# Nanobody variants against a Burkholderiales DUF4936 domain-containing protein

The target is a DUF4936 domain-containing protein from Burkholderiales. The site is a largely helical surface, formed by two separate stretches of the chain and an adjoining loop. All structures and outcomes here are computed, so statements about binding describe the predicted quality of an interface and rest on no experiment.

Target sequence: MQMSQQWFIYYRIRAEDQAEVIQAVRAFQSALCERWPGLMAQVLRRADRQSELLTLMETYEFEPDRVADDPAWSAGGLPRDIEHAALTLAPWLQSARHTEEFVPCV

Starting nanobody sequence: QVQLQESGGGLVQPGGSLRLSCAASGSIFSLKAMGWYRQAPGKQREPVAISISEDFMVYAEPVKGRFTISRDNAQNKVYLQMNSLKPEDTAVYYCWLADLSSLAGSWGQGTQVTVSS

Structure prediction before any mutation:
Amino acid sequence: MQMSQQWFIYYRIRAEDQAEVIQAVRAFQSALCERWPGLMAQVLRRADRQSELLTLMETYEFEPDRVADDPAWSAGGLPRDIEHAALTLAPWLQSARHTEEFVPCV
Amino acid sequence: QVQLQESGGGLVQPGGSLRLSCAASGSIFSLKAMGWYRQAPGKQREPVAISISEDFMVYAEPVKGRFTISRDNAQNKVYLQMNSLKPEDTAVYYCWLADLSSLAGSWGQGTQVTVSS
């Protein structure tokens, strides 16, 4: 039975900073995926074109086998690396980073 | 409070190298992100190379393979080795340090790097 752990992290930025923020997020997501082999990561933008503020969402997903092999995937290690990497976004953030954890429906 | 002092900027020809240094006065480096941003005339400040931890570094795509960030926690310093410099690397380079308790982080005063013939 496959049970993926998925994290969604969303926050607001100014629309004028979009290109630079997306480039920064992709850079640290690429580095995270290299450090945590098997990590899947994306950055998405909410389809909302009527605001000076945009909502970005980072997504992180990995196979449940990773937790069984190394609990750092779900506690301490990977979450800490994500939050530390995200410090690079501080100059652009217009809101807190909101984290939601989801699992597949059975 | 953390104070940051950069050094090592200057004028260099294309293809040359520079090594930037940043001394931090403060307590513990091991749990803090630190690194370098740059700002070219007319552009927004952008990340260049960030040391997330001693063994986890993130580089901006235009500098990958040319720039190397390193830390000396015993001396509270961070370094940026810049090789194969190009005119588009011309900017003011800022040392930056952030921890989980400070959302804005701390900035150095900046050091000018100019790559020109």

Residues are numbered sequentially along each chain. In the starting model, the binder's CDR2 lies across both helical stretches, and its CDR3 meets target His84 and Leu87. In the framework, binder Tyr37 hydrogen-bonds to the backbone of target Thr88, and binder Gln44 to target Asp17. Binder Pro47 and Trp107 rest against target Trp92 and Pro91, respectively. Each variant is made from, and compared with, the best design so far, called the parent sequence. All mutations are in the binder.

Variant 1. Phe56Tyr adds a hydroxyl to a CDR2 ring that sits among target Ala31, Leu32, Arg35 and Asp81. The variant is predicted to bind far more weakly and is discarded. No reliable complex is modelled, but the hydroxyl may be hard to accommodate where the ring meets nonpolar side chains.

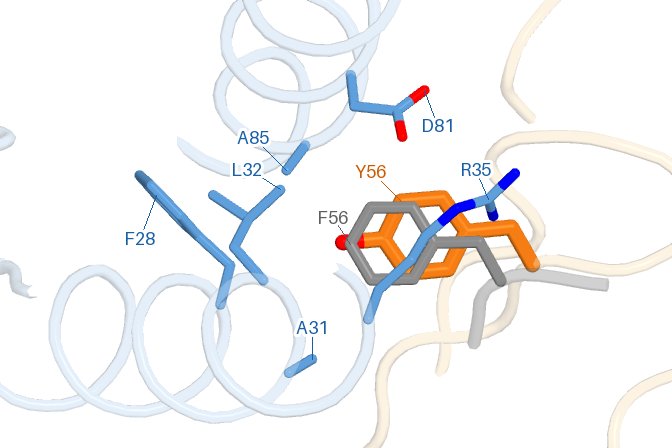
Phe56Tyr near target Ala31, Leu32, Arg35 and Asp81, with the old side chain in gray, the new one in orange and target residues in blue. These views use one predicted model apiece and draw its polar contacts as dashes; only those that persist from model to model count as bonds in the text.

Variant 2. Asp55Trp replaces a CDR2 residue that engages target Arg35 through a backbone hydrogen bond and a salt bridge. It ranks far worse, and the parent sequence stands. The binder's placement becomes uncertain. Besides removing the charge, the bulky indole may distort the loop that presents binder Phe56.

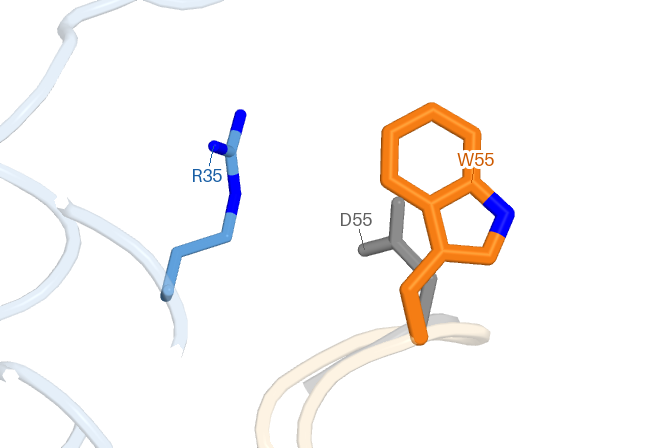
Asp55Trp beside target Arg35.

Variant 3. Val58Ile enlarges a CDR2 residue lying against target Ala27 and Phe28, while Leu100Tyr changes a CDR3 residue touching target His84. The pair is predicted to improve binding and is carried forward. Both positions keep their partners, with binder Ile58 also reaching target Ala85 and binder Tyr100 reaching target Leu87. In the framework, binder Lys64 gains a hydrogen bond to target Ser30 and a salt bridge with target Glu34. Fuller coverage of the helices plausibly helps, although neither mutation is tested alone.

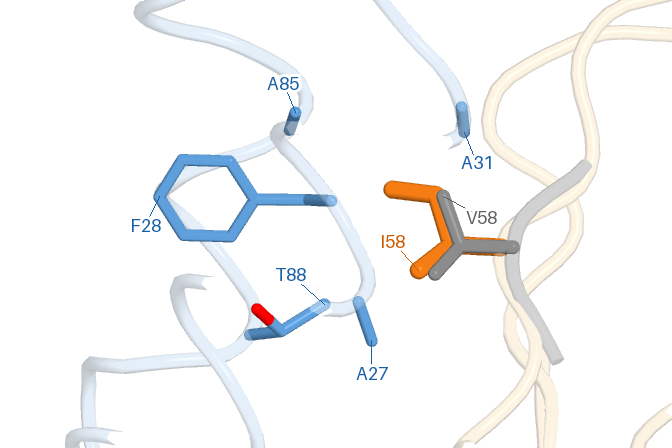
Val58Ile among target Ala27, Phe28, Ala31, Ala85 and Thr88.

Variant 4. Ser53Asn in CDR2 and Ala98Val in CDR3 alter residues with no stable target contact, and Leu103Trp replaces a CDR3 residue that only grazes target Ala90. This variant outperforms the parent sequence in silico and takes its place. Binder Val98 now meets target Leu87, and binder Trp103 spreads over target Ala86, Leu87, Ala90 and Leu93. Binder Asn53 stays unengaged, and the salt bridge from binder Asp55 to target Arg35 disappears. The added nonpolar burial probably outweighs that loss, though the mutations' shares cannot be separated.

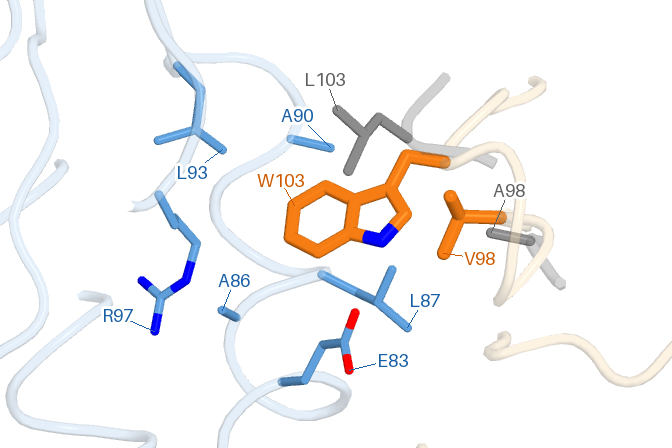
Leu103Trp and Ala98Val with target Ala86, Leu87, Ala90 and Leu93.

Variant 5. Asn53Met puts a longer, nonpolar side chain at a CDR2 position lacking a lasting target partner. It is predicted to impair binding severely and is dropped. Binder Met53 merely brushes target His84. Binder Lys32 gains contact with target Leu87 and the salt bridge to target Arg35 returns, but binder Tyr100 leaves target His84 and Leu87, and binder Trp103 leaves target Ala86. Methionine seems to rearrange the interface at the expense of CDR3.

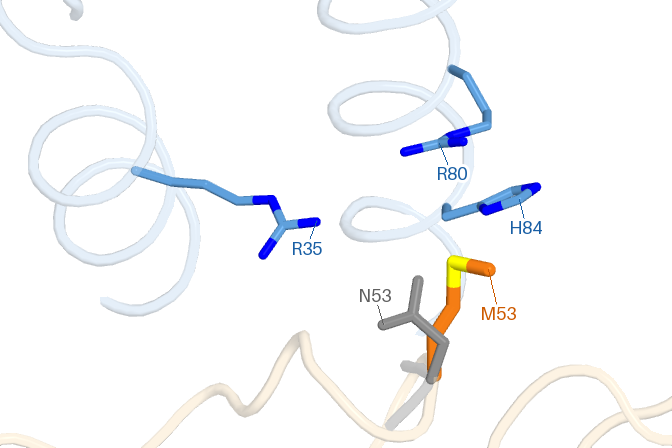
Asn53Met with target Arg35, Arg80 and His84.

Variant 6. Phe56Arg replaces the ring contacting target Ala31, Leu32, Arg35, Asp81 and by now Ala85, and Ile58Val shortens the residue on target Ala27, Phe28 and Ala85. The combination ranks far worse and is not kept. It yields no dependable binding geometry. Valine was accommodated in the starting design, so suspicion falls on placing a positive charge beside target Leu32 and Arg35, though that effect is not isolated.

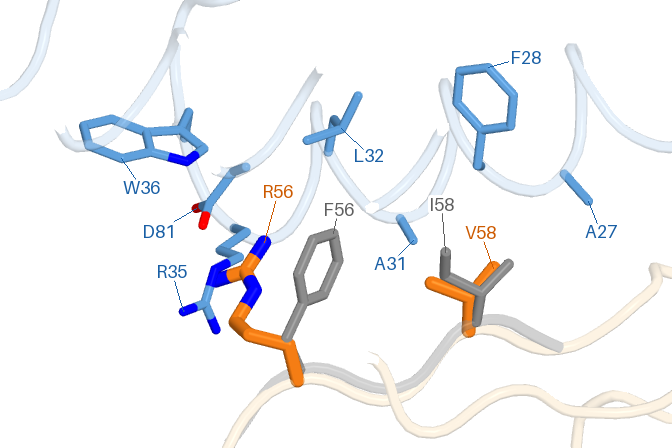
Phe56Arg and Ile58Val laid onto the earlier design's pose, near target Ala27, Phe28, Leu32 and Arg35.

Variant 7. Asp55Trp changes the residue whose backbone bonds to target Arg35, and Phe56Asp replaces the neighbouring ring between target Leu32 and Asp81. Predicted binding is much weaker, leaving the parent sequence unchanged. The model settles on no clear arrangement. The tryptophan was already unfavorable alone, and the new aspartate would both remove nonpolar surface and face the like charge of target Asp81.

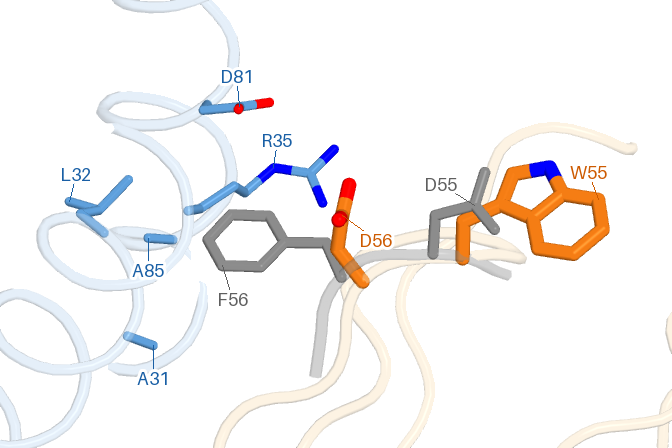
Phe56Asp and Asp55Trp laid onto the earlier design's pose, near target Leu32, Arg35 and Asp81.

Variant 8. Met57Arg alters a residue that skims target Ala31, Ile58Leu shifts the branching against target Ala27, Phe28 and Ala85, and Tyr100Arg removes the ring on target His84 and Leu87. The variant underperforms greatly in silico and is set aside. Its contacts cannot be assigned reliably. Two added charges and an altered shape may suit this mostly nonpolar surface poorly.

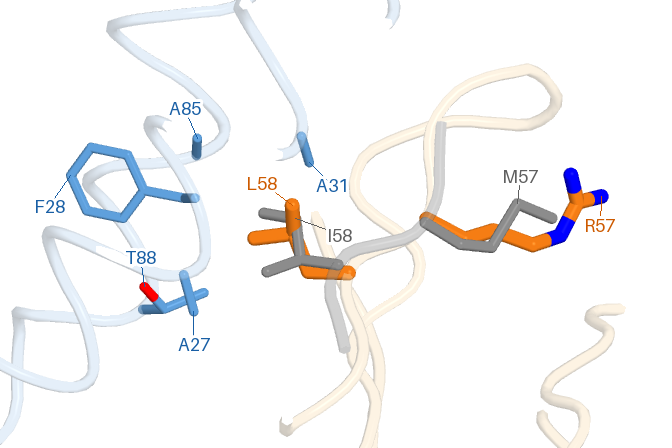
Ile58Leu and Met57Arg with target Ala27, Phe28, Ala31 and Ala85.

Variant 9. Leu31Ser in CDR1 and Ser102Thr in CDR3 change residues without persistent target contact, while Asp99Tyr changes one in marginal contact with target Leu87. The variant ranks better and becomes the parent sequence. Binder Tyr99 is just as marginal and the other two remain unengaged, so the contacts do not explain the gain.

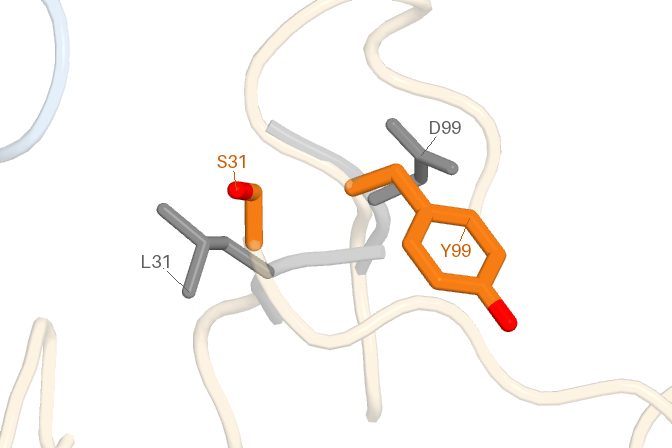
Asp99Tyr and Leu31Ser, with no target residue close enough to be drawn.

Variant 10. Ala33Met in CDR1 and Tyr99His replace residues that lightly touch target Leu87, and Asp55Ser changes the one bonded through its backbone to target Arg35. Together they are predicted to impair binding greatly, and none is retained. Binder Met33 lies on target His84 and Leu87, binder Ser55 adds a hydrogen bond to target Arg35, and binder His99 has no lasting contact. Meanwhile, binder Ile52 and Phe56 lose target Ala85, and binder Val98 loses target Leu87. The new contacts may come at the cost of better-fitting ones.

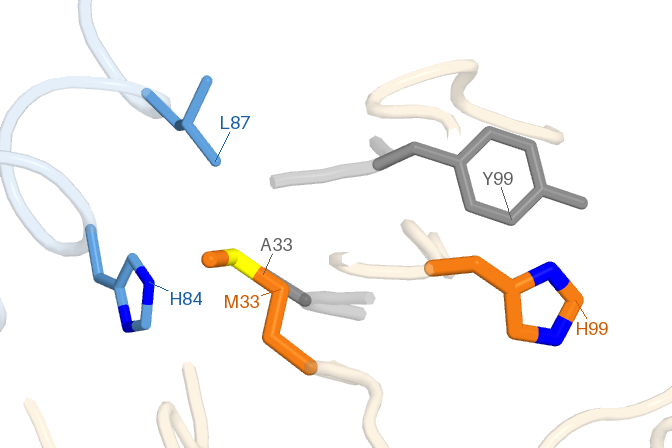
Ala33Met and Tyr99His with target His84 and Leu87.

Variant 11. Asp55Trp, beside target Arg35, is combined with Tyr100Gln, at the ring on target His84 and Leu87, and Trp103Val, at the indole now covering target Ala86, Leu87, Ala90, Leu93 and Arg97. The result ranks far below the parent sequence, which stays. No convincing complex emerges. Losing two aromatic surfaces probably compounds a mutation that was unfavorable by itself.

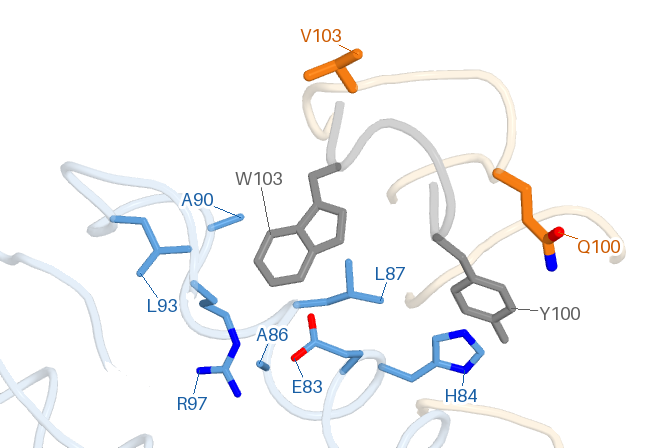
Trp103Val and Tyr100Gln laid onto the earlier design's pose, near target His84, Leu87, Ala90 and Leu93.

Variant 12. Tyr100Ser exchanges the ring on target His84 and Leu87 for a small polar side chain. This single mutation is predicted to weaken binding sharply and is rejected. The binder no longer has a well-defined position. Since serine also carries a hydroxyl, the tyrosine's reach and packing surface are probably what matter.

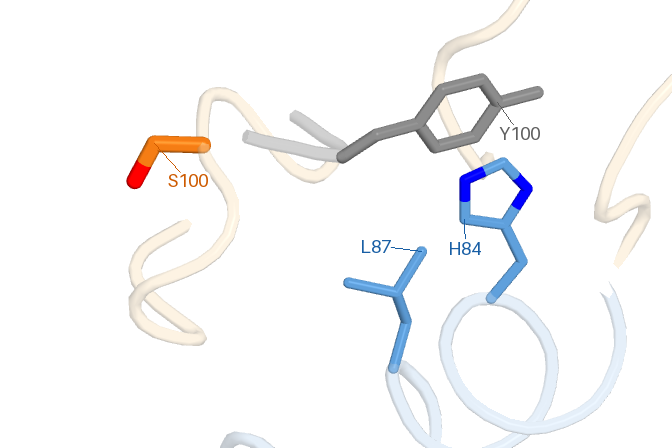
Tyr100Ser laid onto the earlier design's pose, beside target His84 and Leu87.

Variant 13. Ile52Val trims a CDR2 residue on target His84 and Ala85, Met57Leu alters one grazing target Ala31, and Tyr100Gly deletes the side chain on target His84 and Leu87. In silico the variant underperforms by a wide margin and is discarded. Its binding mode is unresolved. Given variant 12, loss of the tyrosine could suffice, leaving the other two effects unknown.

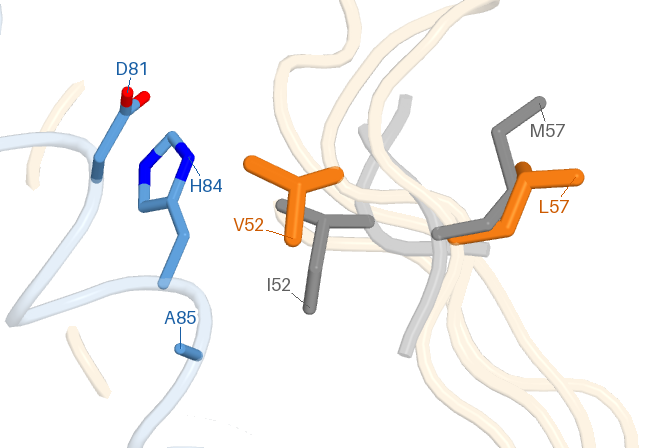
Ile52Val and Met57Leu with target Asp81, His84 and Ala85.

Variant 14. Phe56Leu reduces the residue between target Leu32 and Ala85, and Trp103Ala removes the indole over target Leu87, Ala90 and their neighbours. Much weaker binding is predicted, so both aromatics stay in the parent sequence. No trustworthy placement is found. The smaller side chains are still nonpolar but probably cover too little of their patches.

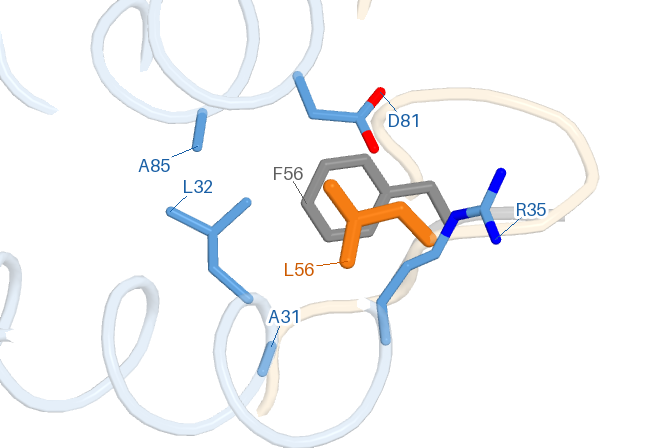
Phe56Leu among target Ala31, Leu32, Arg35, Asp81 and Ala85.

Variant 15. Gly105Asn adds a side chain at a CDR3 position with no consistent target contact. The variant is predicted to bind more tightly and becomes the parent sequence. Binder Asn105 makes only glancing contact with target Ala90 and Pro91. It may extend the interface rim or restrain the loop, but such light contacts do not establish a cause.

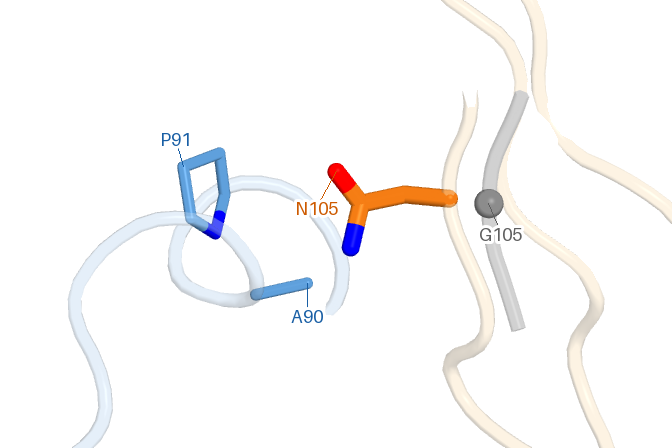
Gly105Asn beside target Ala90 and Pro91.

Variant 16. Val98Tyr replaces a compact side chain on target Leu87 with an aromatic one. It ranks far worse, and valine is retained. Binder Tyr98 still contacts target Leu87, and binder Pro47 gains target Thr88. However, binder Gln44 loses the backbone hydrogen bond to target Glu16 and the contact with target Glu20 that it has in the parent sequence, and binder Ile58 loses target Ala27. These distant changes suggest that the larger ring tilts the whole binder.

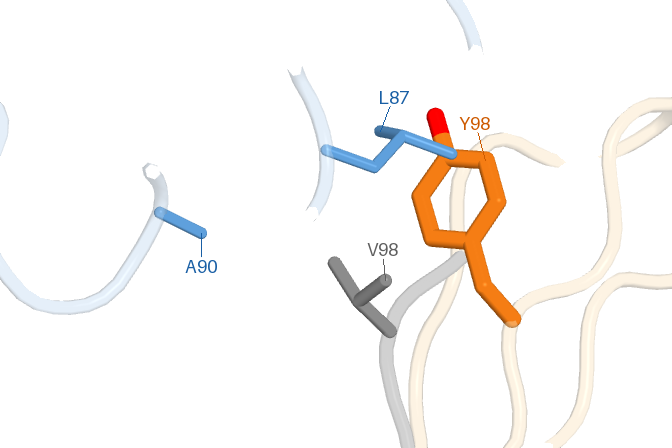
Val98Tyr beside target Leu87 and Ala90.

Variant 17. Ile52Val shortens a residue on target His84, Ile58Gly strips the side chain lying on target Ala27, Phe28 and Ala85, and Tyr100Asn replaces the ring on target His84 and Leu87. A large impairment of binding is predicted, and the parent sequence stands. The complex cannot be modelled with confidence, plausibly because packing is removed from both helical stretches at once.

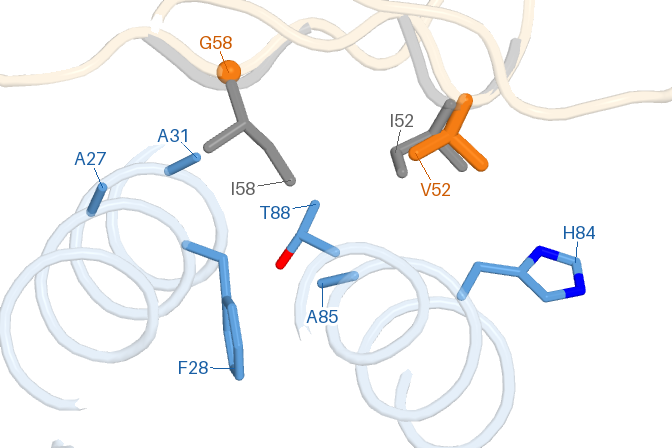
Ile58Gly and Ile52Val laid onto the earlier design's pose, near target Ala27, Phe28, His84 and Ala85.

Variant 18. Phe56His substitutes a smaller, polar ring for the one among target Ala31, Leu32, Arg35, Asp81 and Ala85. The variant underperforms heavily in silico and is not kept. No secure pose results. Together with variant 1, this suggests that aromaticity is insufficient here and that the site prefers a wholly nonpolar ring.

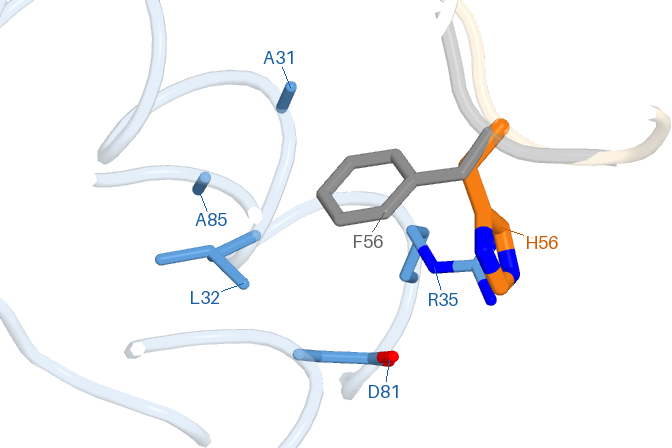
Phe56His laid onto the earlier design's pose, among target Ala31, Leu32, Arg35, Asp81 and Ala85.

The best design overall is variant 15, which ranks far better than the start and has a confidently predicted interface. It carries Leu31Ser, Ser53Asn, Val58Ile, Ala98Val, Asp99Tyr, Leu100Tyr, Ser102Thr, Leu103Trp and Gly105Asn.

Final nanobody sequence: QVQLQESGGGLVQPGGSLRLSCAASGSIFSSKAMGWYRQAPGKQREPVAISINEDFMIYAEPVKGRFTISRDNAQNKVYLQMNSLKPEDTAVYYCWLVYYSTWANSWGQGTQVTVSS

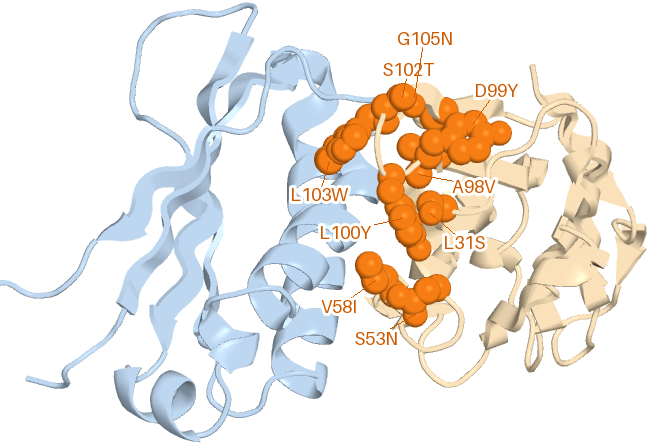
The final complex, with the target in pale blue, the binder in pale orange and side chains that differ from the start as orange spheres.

The predictions favor a binder that covers both helical stretches with closely fitted, largely nonpolar side chains. In CDR2, this means phenylalanine at position 56, against target Ala31, Leu32 and Ala85, with isoleucine at 58 on target Ala27 and Phe28 and at 52 on target His84. In CDR3, it means compact valine at 98 on target Leu87, tyrosine at 100 across target His84 and Leu87, and tryptophan at 103 over the patch around target Ala90, with asparagine at 105 on the rim. Single mutations support the choices at binder positions 56, 98, 100 and 105, whereas those at 52, 58 and 103 rest on combined changes. Around this core, binder Tyr37, Gln44, Lys64 and the backbone of Asp55 supply polar contacts.

The predictions disfavor polar or charged replacements for binder Phe56, shrinking the aromatics at 100 and 103, and added bulk such as methionine at 53, tryptophan at 55 or tyrosine at 98. A salt bridge to target Arg35 appears dispensable, and new contacts seem to be a poor trade when they displace the existing packing.